The target was a C-type lysozyme inhibitor domain-containing protein from Pseudomonadota, or possibly one domain of it: MRFDIWRRARAVLLLLGVLLSGACTDRGEPARNNEGERASMAPAPGRAGSTFVYECGDGLRFTARIEGETAWLFLPSGTISLPHVEAASGAKYSDGSVTFWSKGESAMLEGGNQPRTECSNNRAEAIWEDAKLRGADFRATGNEPGWYLEISREYGILLVTAYGTERYEFAPTEPSSDSALRKTTYKAAQAGHELTVTLEGRDCADSMSGAKFETTVTVMIDGNKLTGCGRPLH

The starting design was a 75-residue minibinder: MNFELLEKEEIEHEGQDLWLVRARKGGKEAFFIVDPSEPPKVHMLGPEELKKEVDKMSEEEKSALKRNLAEFVQQ

In silico complex, binder last:
């Protein structure tokens, strides 16, 4: 793995809270973290794959999900699947009628009454679409330090803090809601950690990107407060 | 005593490219998240006792540290 500094940072920072882990580095996305018996026993959510949100010349926008030898394209005209074909560079997928060819953050789409168009990945939106495809129902993010939160009826609550050096997983949790205050609260405890997540129906702008969200999010984790923005994924 | 900057690795947070830097001061390792845009932004991951030392630095010293880290990741 080419993440020696990242692994060392996580190891040094976690030594103060000695957590036994049988984790090995998994094979998937370049920034993937190996899980194990760290702060949680919950498995990684969703099916392994890569998600991209392409924005193209002519205004076309679509989501692509690469799983094994198949590219799934979620086009405005409908969903198609394309098998992998050999190419000199990048990754090429075609069914003989439609061709999708990606390299780095760029891609080309051609066929199916679509003239050739050049596309680029919107990395920020791809993160949110990936979470949706993995089965999350709500996602939030914040800055300084960087953190994100995913809430799913299926796999529970995932909290990642300190730019990925801390990971907390909680079982599916029933929220309490106060519609008059437009407030929803999740409370959970697992593996010696206590979590409170408060969702408030109040406009929020991300402190780094300026992106607008409909929900203000407050996370309390073991007495530490994190604030940020979020939105439902459905 | 200044931080000795040892290694750097490109990372991503929420679609933004950042740098993770391994450094050392007084025999202790320290880790920084660096955004080398103008002006540079730096977040120190730890350890806590070195974070306290950085918190006590003058504004001039903090700015010099940020500049050094930004220059290091741009090499």
């Amino acid at each position: 793995m080419r993440f020696d500094i990242w692994r060392r940072a996580r190891a040094v920072l976690l030594l103060l809270g000695v957590l036994l882990s049988g984790a090995c580095t998994d094979r998937g996305e370049p920034a993937r973290n190996n899980e194990g018996e760290r702060a949680s026993m919950a498995p990684a959510p969703g099916r392994a794959g890569s998600t991209f949100v392409y924005e193209c010349g002519d205004g076309l926008r679509f989501t692509a999900r690469i799983e094994g030898e198949t590219a799934w394209l979620f086009l405005p005209s409908g969903t198609i699947s394309l098998p992998h074909v050999e190419a000199a560079s990048g990754a090429k997928y075609s069914d003989g009628s439609v061709t999708f060819w990606s390299k780095g953050e760029s891609a080309m789409l051609e066929g199916g009454n679509q003239p050739r168009t050049e596309c680029s990945n919107n990395r920020a939106e791809a993160i949110w679409e990936d979470a949706k495809l993995r089965g999350a129902d709500f996602r939030a993010t914040g800055n300084e330090p960087g953190w994100y939160l995913e809430i799913s009826r299926e796999y529970g609550i995932l909290l990642v803090t300190a730019y990925g050096t801390e990971r907390y997983e909680f079982a599916p949790t029933e929220p309490s809601s106060d519609s008059a205050l437009r407030k929803t609260t999740y409370k959970a405890a697992q593996a010696g950690h206590e979590l409170t997540v408060t969702l408030e129906g109040r406009d929020c702008a991300d402190s780094m990107s300026g992106a607008k969200f409909e929900t203000t999010v407050t996370v309390m984790i073991d007495g530490n407060k994190l604030t940020g923005c979020g939105r439902p994924l459905h | 005593m200044n931080f000795e900057l040892l290694e750097k690795e490109e990372i991503e947070h929420e679609g933004q490219d950042l740098w993770l830097v391994r450094a050392r001061k007084g025999g202790k390792e320290a880790f920084f998240i660096v955004d080398p845009s103008e002006p540079p932004k730096v977040h120190m991951l730890g350890p806590e006792e070195l974070k306290k030392e950085v918190d006590k630095m003058s504004e001039e010293e903090k700015s010099a540290l940020k500049r050094n880290l930004a220059e290091f990741v741009q090499q």

The binder met the target through four strands and a loop. The target side comprised a helix bearing Ile5, Trp6, Arg8, Ala9 and Val12, a strand-and-loop surface around Gly146, Trp147 and Tyr163, and the charged residues Arg123 and Arg139. All structures and changes in binding described here were computed, not measured. Each step mutated the parent, meaning the best binder up to that point.

## Step 1: position 18

Phenylalanine was put in place of Leu18, which lay on the binder's second strand against target Tyr163. This was predicted to make the binder superior to the starting design, and the variant became the parent. Phe18 touched the same tyrosine, and an aromatic ring probably paired with it better than a branched aliphatic chain had.

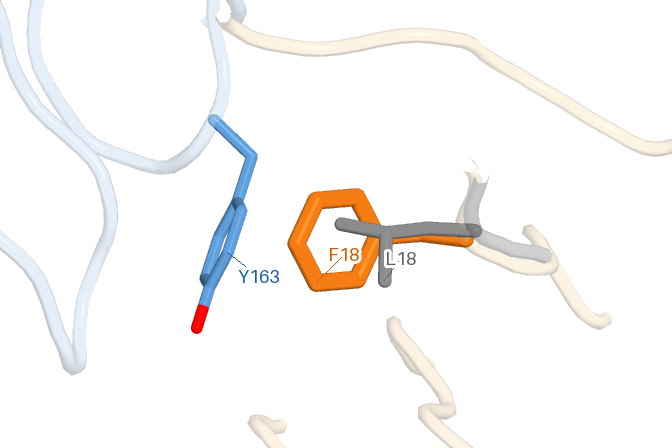
Phenylalanine in place of Leu18 beside target Tyr163, with the old side chain gray, the new one orange and target residues blue. The close-ups each come from a single predicted structure, whose polar contacts are dashed; the description keeps to bonds found in a majority of the models.

## Step 2: positions 12, 17 and 22

Threonine replaced Glu12, valine replaced Asp17 and phenylalanine replaced Arg22. Both acids had formed salt bridges with target Arg123, while Arg22 sat near the like charge of target Arg8. In the model, the set appeared to impair binding, and it was discarded. Phe22 rested against target Ile5 and Arg8, but Thr12 and Val17 made no lasting contact. Losing both salt bridges may have outweighed any relief from repulsion.

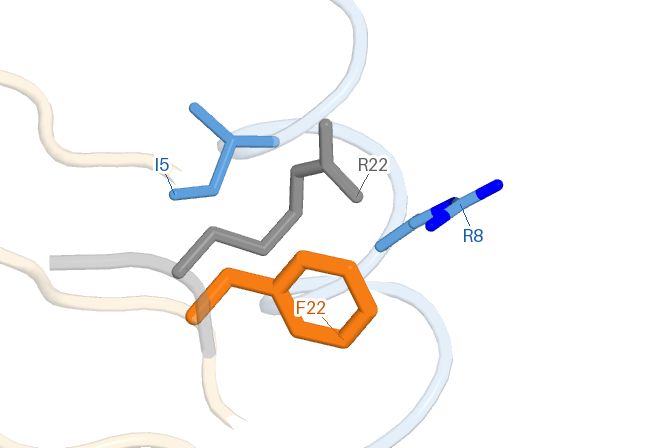
Phenylalanine in place of Arg22, with target Ile5 and Arg8.

## Step 3: positions 20, 31 and 45

Phenylalanine replaced Leu20, tyrosine replaced Phe31 and aspartate replaced Leu45. On the target, Leu20 had touched Ile5 and Trp6, Phe31 had covered Ile5, Arg8, Ala9 and Val12, and Leu45 had met Leu13 and Thr165. The predicted effect was to reduce binding, so the parent stood. The binder shifted, Phe20 reached only target Trp6, and Tyr31 and Asp45 lost contact. Added polarity may have suited this largely nonpolar surface poorly, although no single mutation could be blamed.

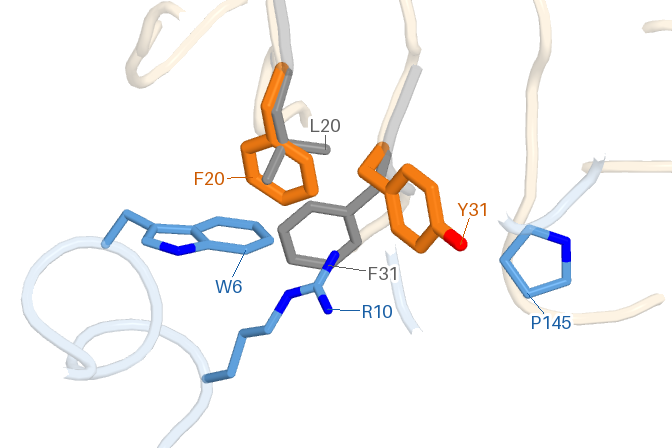
Tyrosine in place of Phe31 and phenylalanine in place of Leu20, with the old binder laid onto the new pose and target Trp6, Arg10 and Pro145 drawn.

## Step 4: position 41

Tyrosine was put in place of Lys41, a fourth-strand residue salt-bridged to target Glu144. The variant was predicted to be on par with the parent and was not kept. Tyr41 lay against target Glu144 and Tyr163 and hydrogen-bonded to the latter, perhaps just compensating for the lost charge pair.

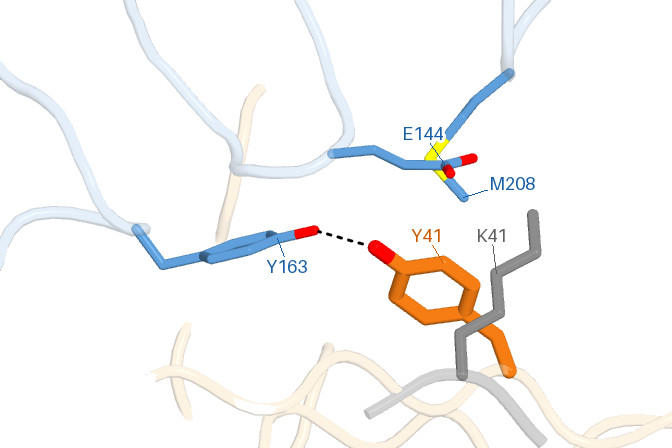
Tyrosine in place of Lys41, with target Glu144, Tyr163 and Met208.

## Step 5: position 57

Leucine was put in place of Met57, a loop residue with no persistent target contact. The mutation appeared to have no effect on computed binding and was dropped. Leu57 also stayed clear of the target, consistent with a conservative exchange outside the interface.

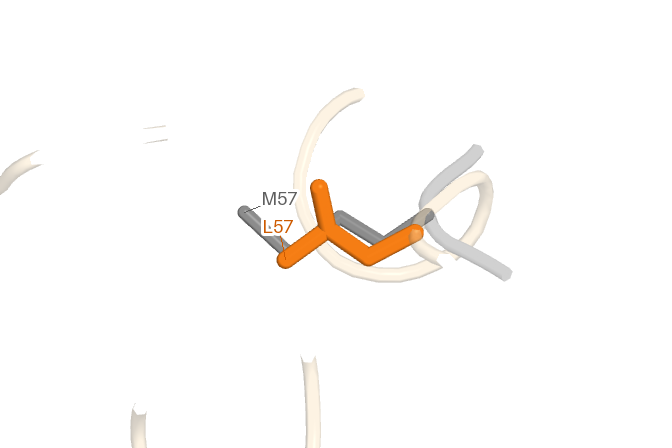
Leucine in place of Met57, with no target residue near enough to draw.

## Step 6: position 27

Alanine was put in place of Gly27, which lay in a loop and did not engage the target. This essentially left predicted binding as it was, and the parent was retained. The added methyl group found no partner on the target.

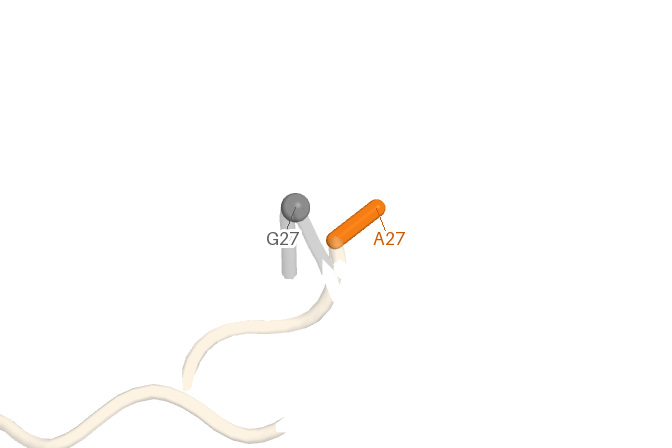
Alanine in place of Gly27, with no target residue in range.

## Step 7: position 15

Alanine was put in place of Gly15, in the loop joining the first two strands, where the backbone hydrogen-bonded to target Arg123. The resulting binder was predicted to be superior to the parent and succeeded it. Ala15 kept the hydrogen bond and nestled against target Arg123 and Ala124, while binder Phe18 gained contact with target Met208. The methyl group probably filled a small gap and may also have stiffened the loop.

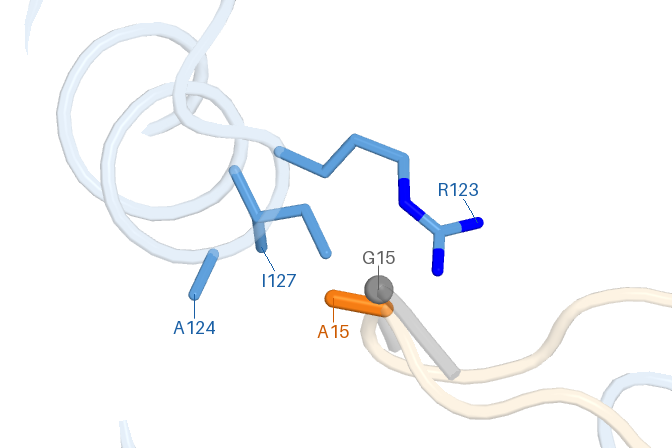
Alanine in place of Gly15, with target Arg123, Ala124 and Ile127.

## Step 8: position 13

Phenylalanine was put in place of His13, a first-strand residue that touched target Gly146 and Tyr163 and hydrogen-bonded to the backbone of target Trp147. The mutation appeared to improve modelled binding and was carried forward. Phe13 gave up the hydrogen bond but settled among target Gly146, Trp147, Tyr148, Val160, Tyr163 and Gly164. A larger, nonpolar ring likely filled this aromatic-lined pocket more completely.

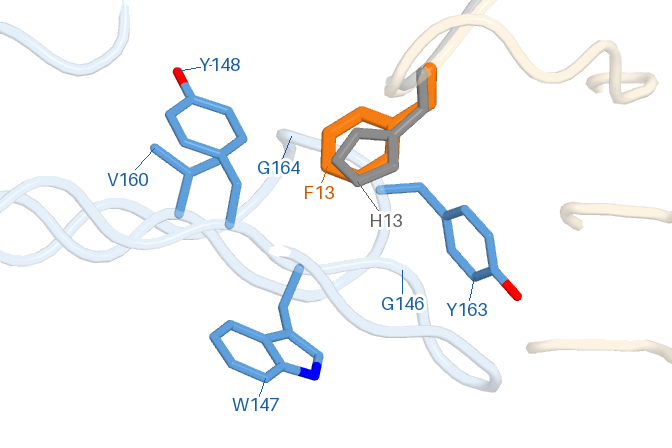
Phenylalanine in place of His13, amid target Gly146, Trp147, Tyr148, Val160, Tyr163 and Gly164.

## Step 9: position 31

Glutamate was put in place of Phe31, which in this parent rested on target Ala9 and Val12 from the third strand. Predicted binding was left about as it was, and the mutation was not adopted. Glu31 made no stable contact, the binder shifted, and its Leu20 parted from target Trp6. The contacts did not explain this tolerance, but it suggested that the ring was not essential.

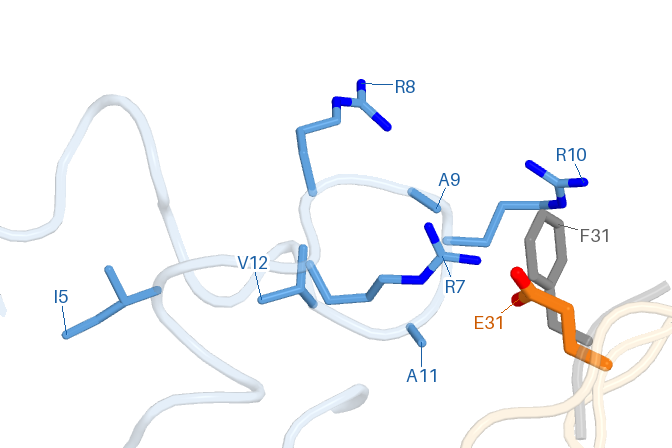
Glutamate in place of Phe31, near target Ile5, Arg8, Ala9 and Val12.

## Step 10: positions 9, 31 and 45

Isoleucine replaced both Glu9 and Phe31, and phenylalanine replaced Leu45. Glu9 had touched target Arg2 and Ile5 and hydrogen-bonded to the Ile5 backbone. Phe31 had met target Ala9 and Val12, and Leu45 target Leu13 and Thr165. The variant was predicted to be inferior to the parent and was discarded. In a shifted pose, Ile9 lost contact, Ile31 moved to target Leu16, and Phe45 met target Ala162 and Thr165. The lost hydrogen bond may have contributed, but its effect was not isolated.

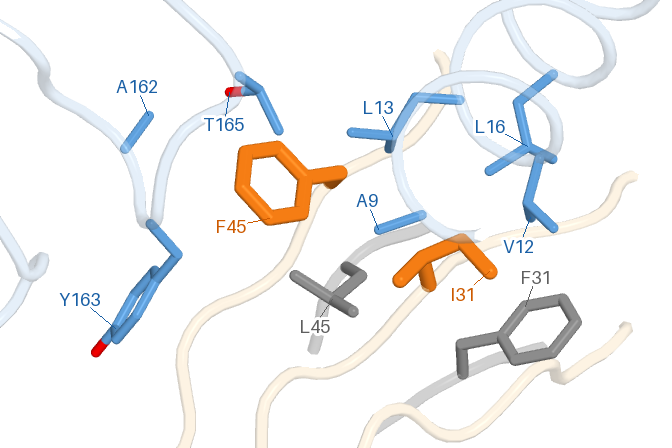
Phenylalanine in place of Leu45 and isoleucine in place of Phe31, with target residues including Val12, Leu16, Ala162 and Thr165.

## Step 11: position 29

Glutamine was put in place of Glu29, which only grazed target Arg8 and Val12. This appeared to have no appreciable effect on predicted binding and was not kept. Gln29 brushed Val12, while binder Glu7 formed a salt bridge with target Arg8, possibly making up for the removed charge.

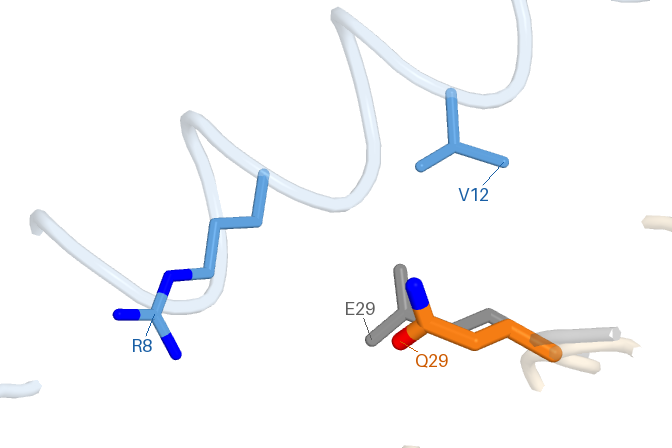
Glutamine in place of Glu29, with target Arg8 and Val12.

## Step 12: position 14

Arginine was put in place of Glu14, a loop residue that paired with target Arg139, hydrogen-bonded to target Thr141 and touched target Tyr148. The reversal reduced predicted binding and was rejected. Arg14 hydrogen-bonded to target Thr141, Gly142 and Asn143 and formed a salt bridge with target Asp206, but it sat close to Arg139. Binder Gln16 and Phe18 also lost target Met208. Repulsion and these losses probably outweighed the new polar contacts.

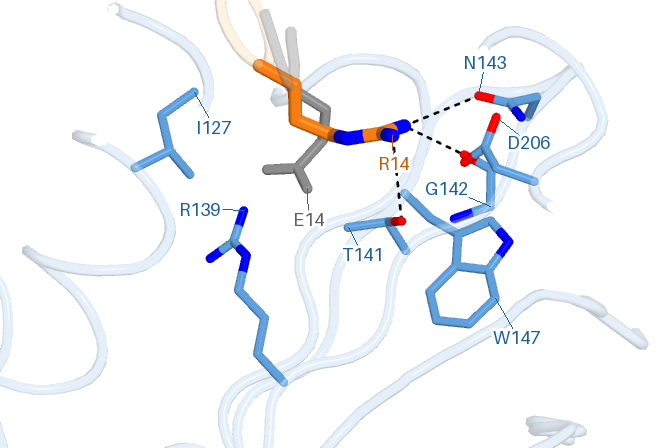
Arginine in place of Glu14, with target residues including Arg139, Thr141, Asn143 and Asp206.

## Step 13: position 12

Aspartate was put in place of Glu12, which lay along target Arg123 and formed a salt bridge with it. The binder was predicted to be on par with the parent, which was retained. Asp12 lost the packing but kept the salt bridge, suggesting that charge mattered more than length here.

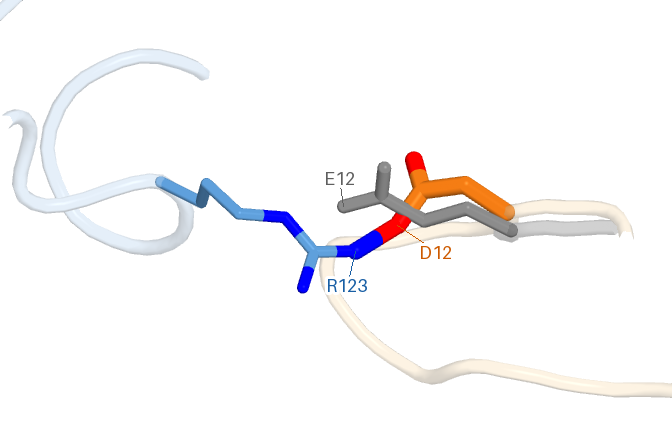
Aspartate in place of Glu12, beside target Arg123.

## Step 14: positions 7, 12 and 31

Tyrosine was put in place of Glu7, Glu12 and Phe31. On the target, these had respectively touched Ile5, paired with Arg123, and rested on Ala9 and Val12. The combination appeared to impair computed binding and was dropped. The binder shifted, Tyr7 and Tyr31 made no lasting contact, and Tyr12 touched Arg123 without a salt bridge. As in step 2, losing that charge pair was one plausible cause among several.

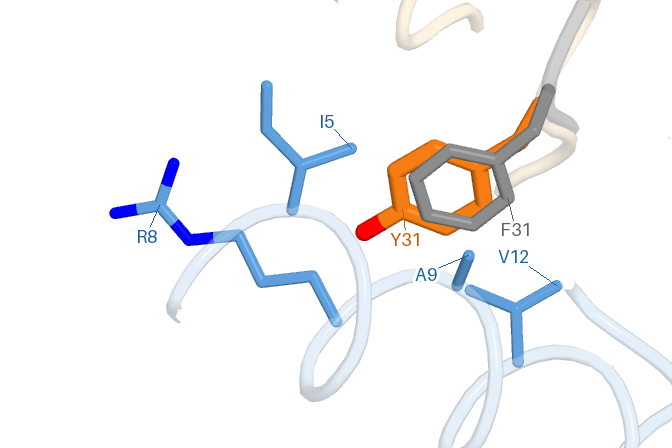
Tyrosine in place of Phe31, with target Ile5, Arg8, Ala9 and Val12.

## Step 15: position 13

Tyrosine was put in place of Phe13, which occupied the pocket bounded by target Gly146, Trp147, Tyr148, Val160, Tyr163 and Gly164. Predicted binding fell sharply, and the parent stood. Tyr13 retained only Gly146 and Tyr163, and binder Glu14 lost its hydrogen bond to target Thr141. The pocket, which had accommodated the smaller histidine, probably lacked room or a polar partner for a hydroxyl at the ring's tip.

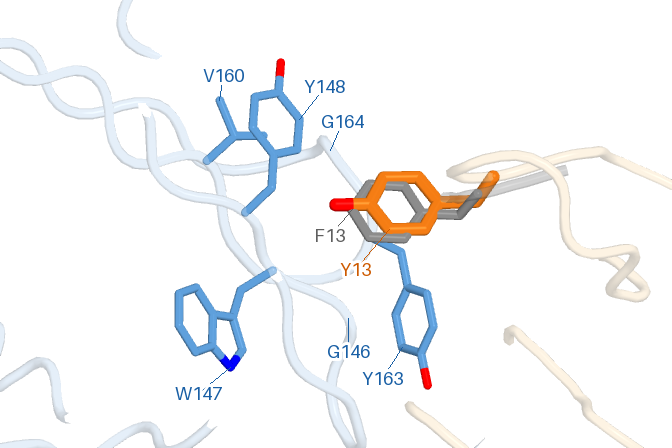
Tyrosine in place of Phe13, with target Gly146, Trp147, Tyr148, Val160, Tyr163 and Gly164.

## Step 16: position 9

Glutamine was put in place of Glu9, which touched target Arg2 and Ile5 and hydrogen-bonded to the Ile5 backbone. The variant was predicted to match the parent and was not adopted. Gln9 lost Arg2 but preserved both interactions with Ile5, so the charge seemed dispensable.

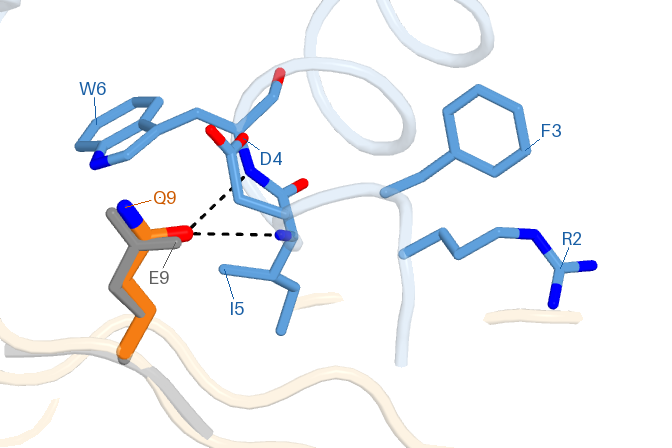
Glutamine in place of Glu9, with target Arg2, Phe3, Asp4, Ile5 and Trp6.

## Step 17: positions 15, 18 and 31

Valine replaced Ala15, and methionine replaced both Phe18 and Phe31. On the target, Ala15 had touched Arg123 and Ala124, Phe18 had touched Tyr163 and Met208, and Phe31 had touched Ala9 and Val12. The set appeared to impair modelled binding severely and was discarded. In a shifted pose, Val15 kept the same neighbors, Met18 lost target Met208, and Met31 moved to target Trp6. Binder Glu14 again lost its hydrogen bond to target Thr141. Crowding by valine and loss of the ring at position 18 were both plausible causes, but could not be separated.

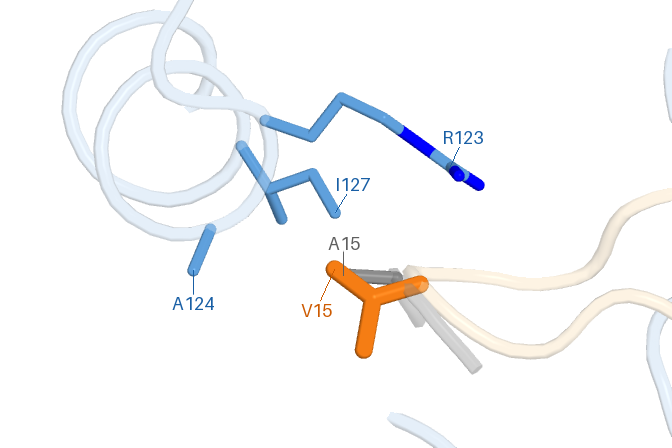
Valine in place of Ala15, with target Arg123, Ala124 and Ile127.

## Step 18: positions 11, 41 and 63

Tyrosine replaced both Ile11 and Lys41, and aspartate replaced Ser63. Ile11 had only skimmed target Trp6, Lys41 lay against target Glu144, and Ser63, in the second helix, had no regular target contact. Together the mutations boosted predicted binding, and all were kept. Tyr11 lay against target Trp6 and hydrogen-bonded to the backbone of target Tyr163. Tyr41 repeated its step 4 contacts, Asp63 stayed off the target, and binder Glu9 gained a hydrogen bond to the Trp6 backbone. Because Tyr41 alone had been neutral in an earlier parent, Tyr11 was a plausible contributor, but it was never tested alone.

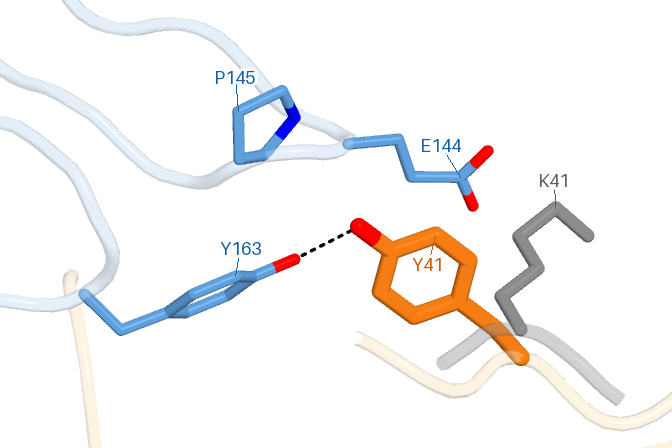
Tyrosine in place of Lys41, with target Glu144, Pro145 and Tyr163.

## Final design and target preferences

The best design came from step 18 and carried Tyr11, Phe13, Ala15, Phe18, Tyr41 and Asp63. It was predicted to bind far better than the starting design, with a confidently modelled interface.

Its sequence was: MNFELLEKEEYEFEAQDFWLVRARKGGKEAFFIVDPSEPPYVHMLGPEELKKEVDKMSEEEKDALKRNLAEFVQQ

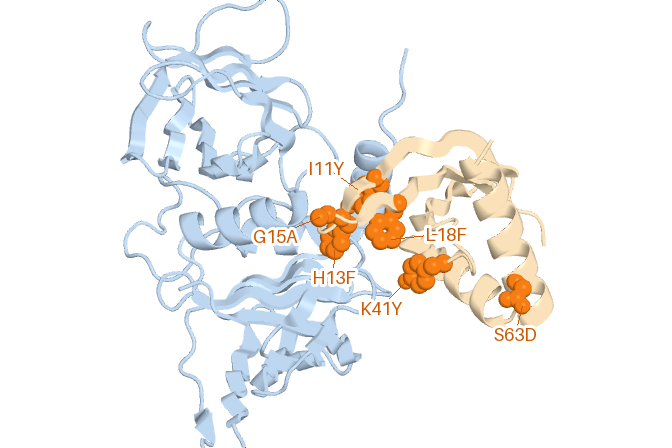
The final complex, with the target pale blue, the binder pale orange and side chains that differ from the start shown as orange spheres.

The predictions favored an aromatic cluster around target Tyr163. They called for phenylalanine at binder position 13, filling the pocket by target Trp147 and Tyr148, and supported another at position 18. Tyrosines at 11 and 41 added hydrogen bonds, although their benefit was seen only in combination. Alanine was preferred to glycine at position 15, against target Arg123 and Ala124.

Around this core, the predictions favored an acid at position 14, facing target Arg139. Less directly, they supported acids at 12 and 17, facing target Arg123, with either glutamate or aspartate serving at 12. Glutamate or glutamine suited position 9, beside the backbone of target Ile5. Positions 27, 29 and 57 tolerated conservative changes.

The clearest choices to avoid were tyrosine at 13 and arginine at 14. Changes to the nonpolar residues at 20, 31 and 45 brought no predicted gain, and every variant that replaced Phe31 shifted the pose, even when predicted binding held.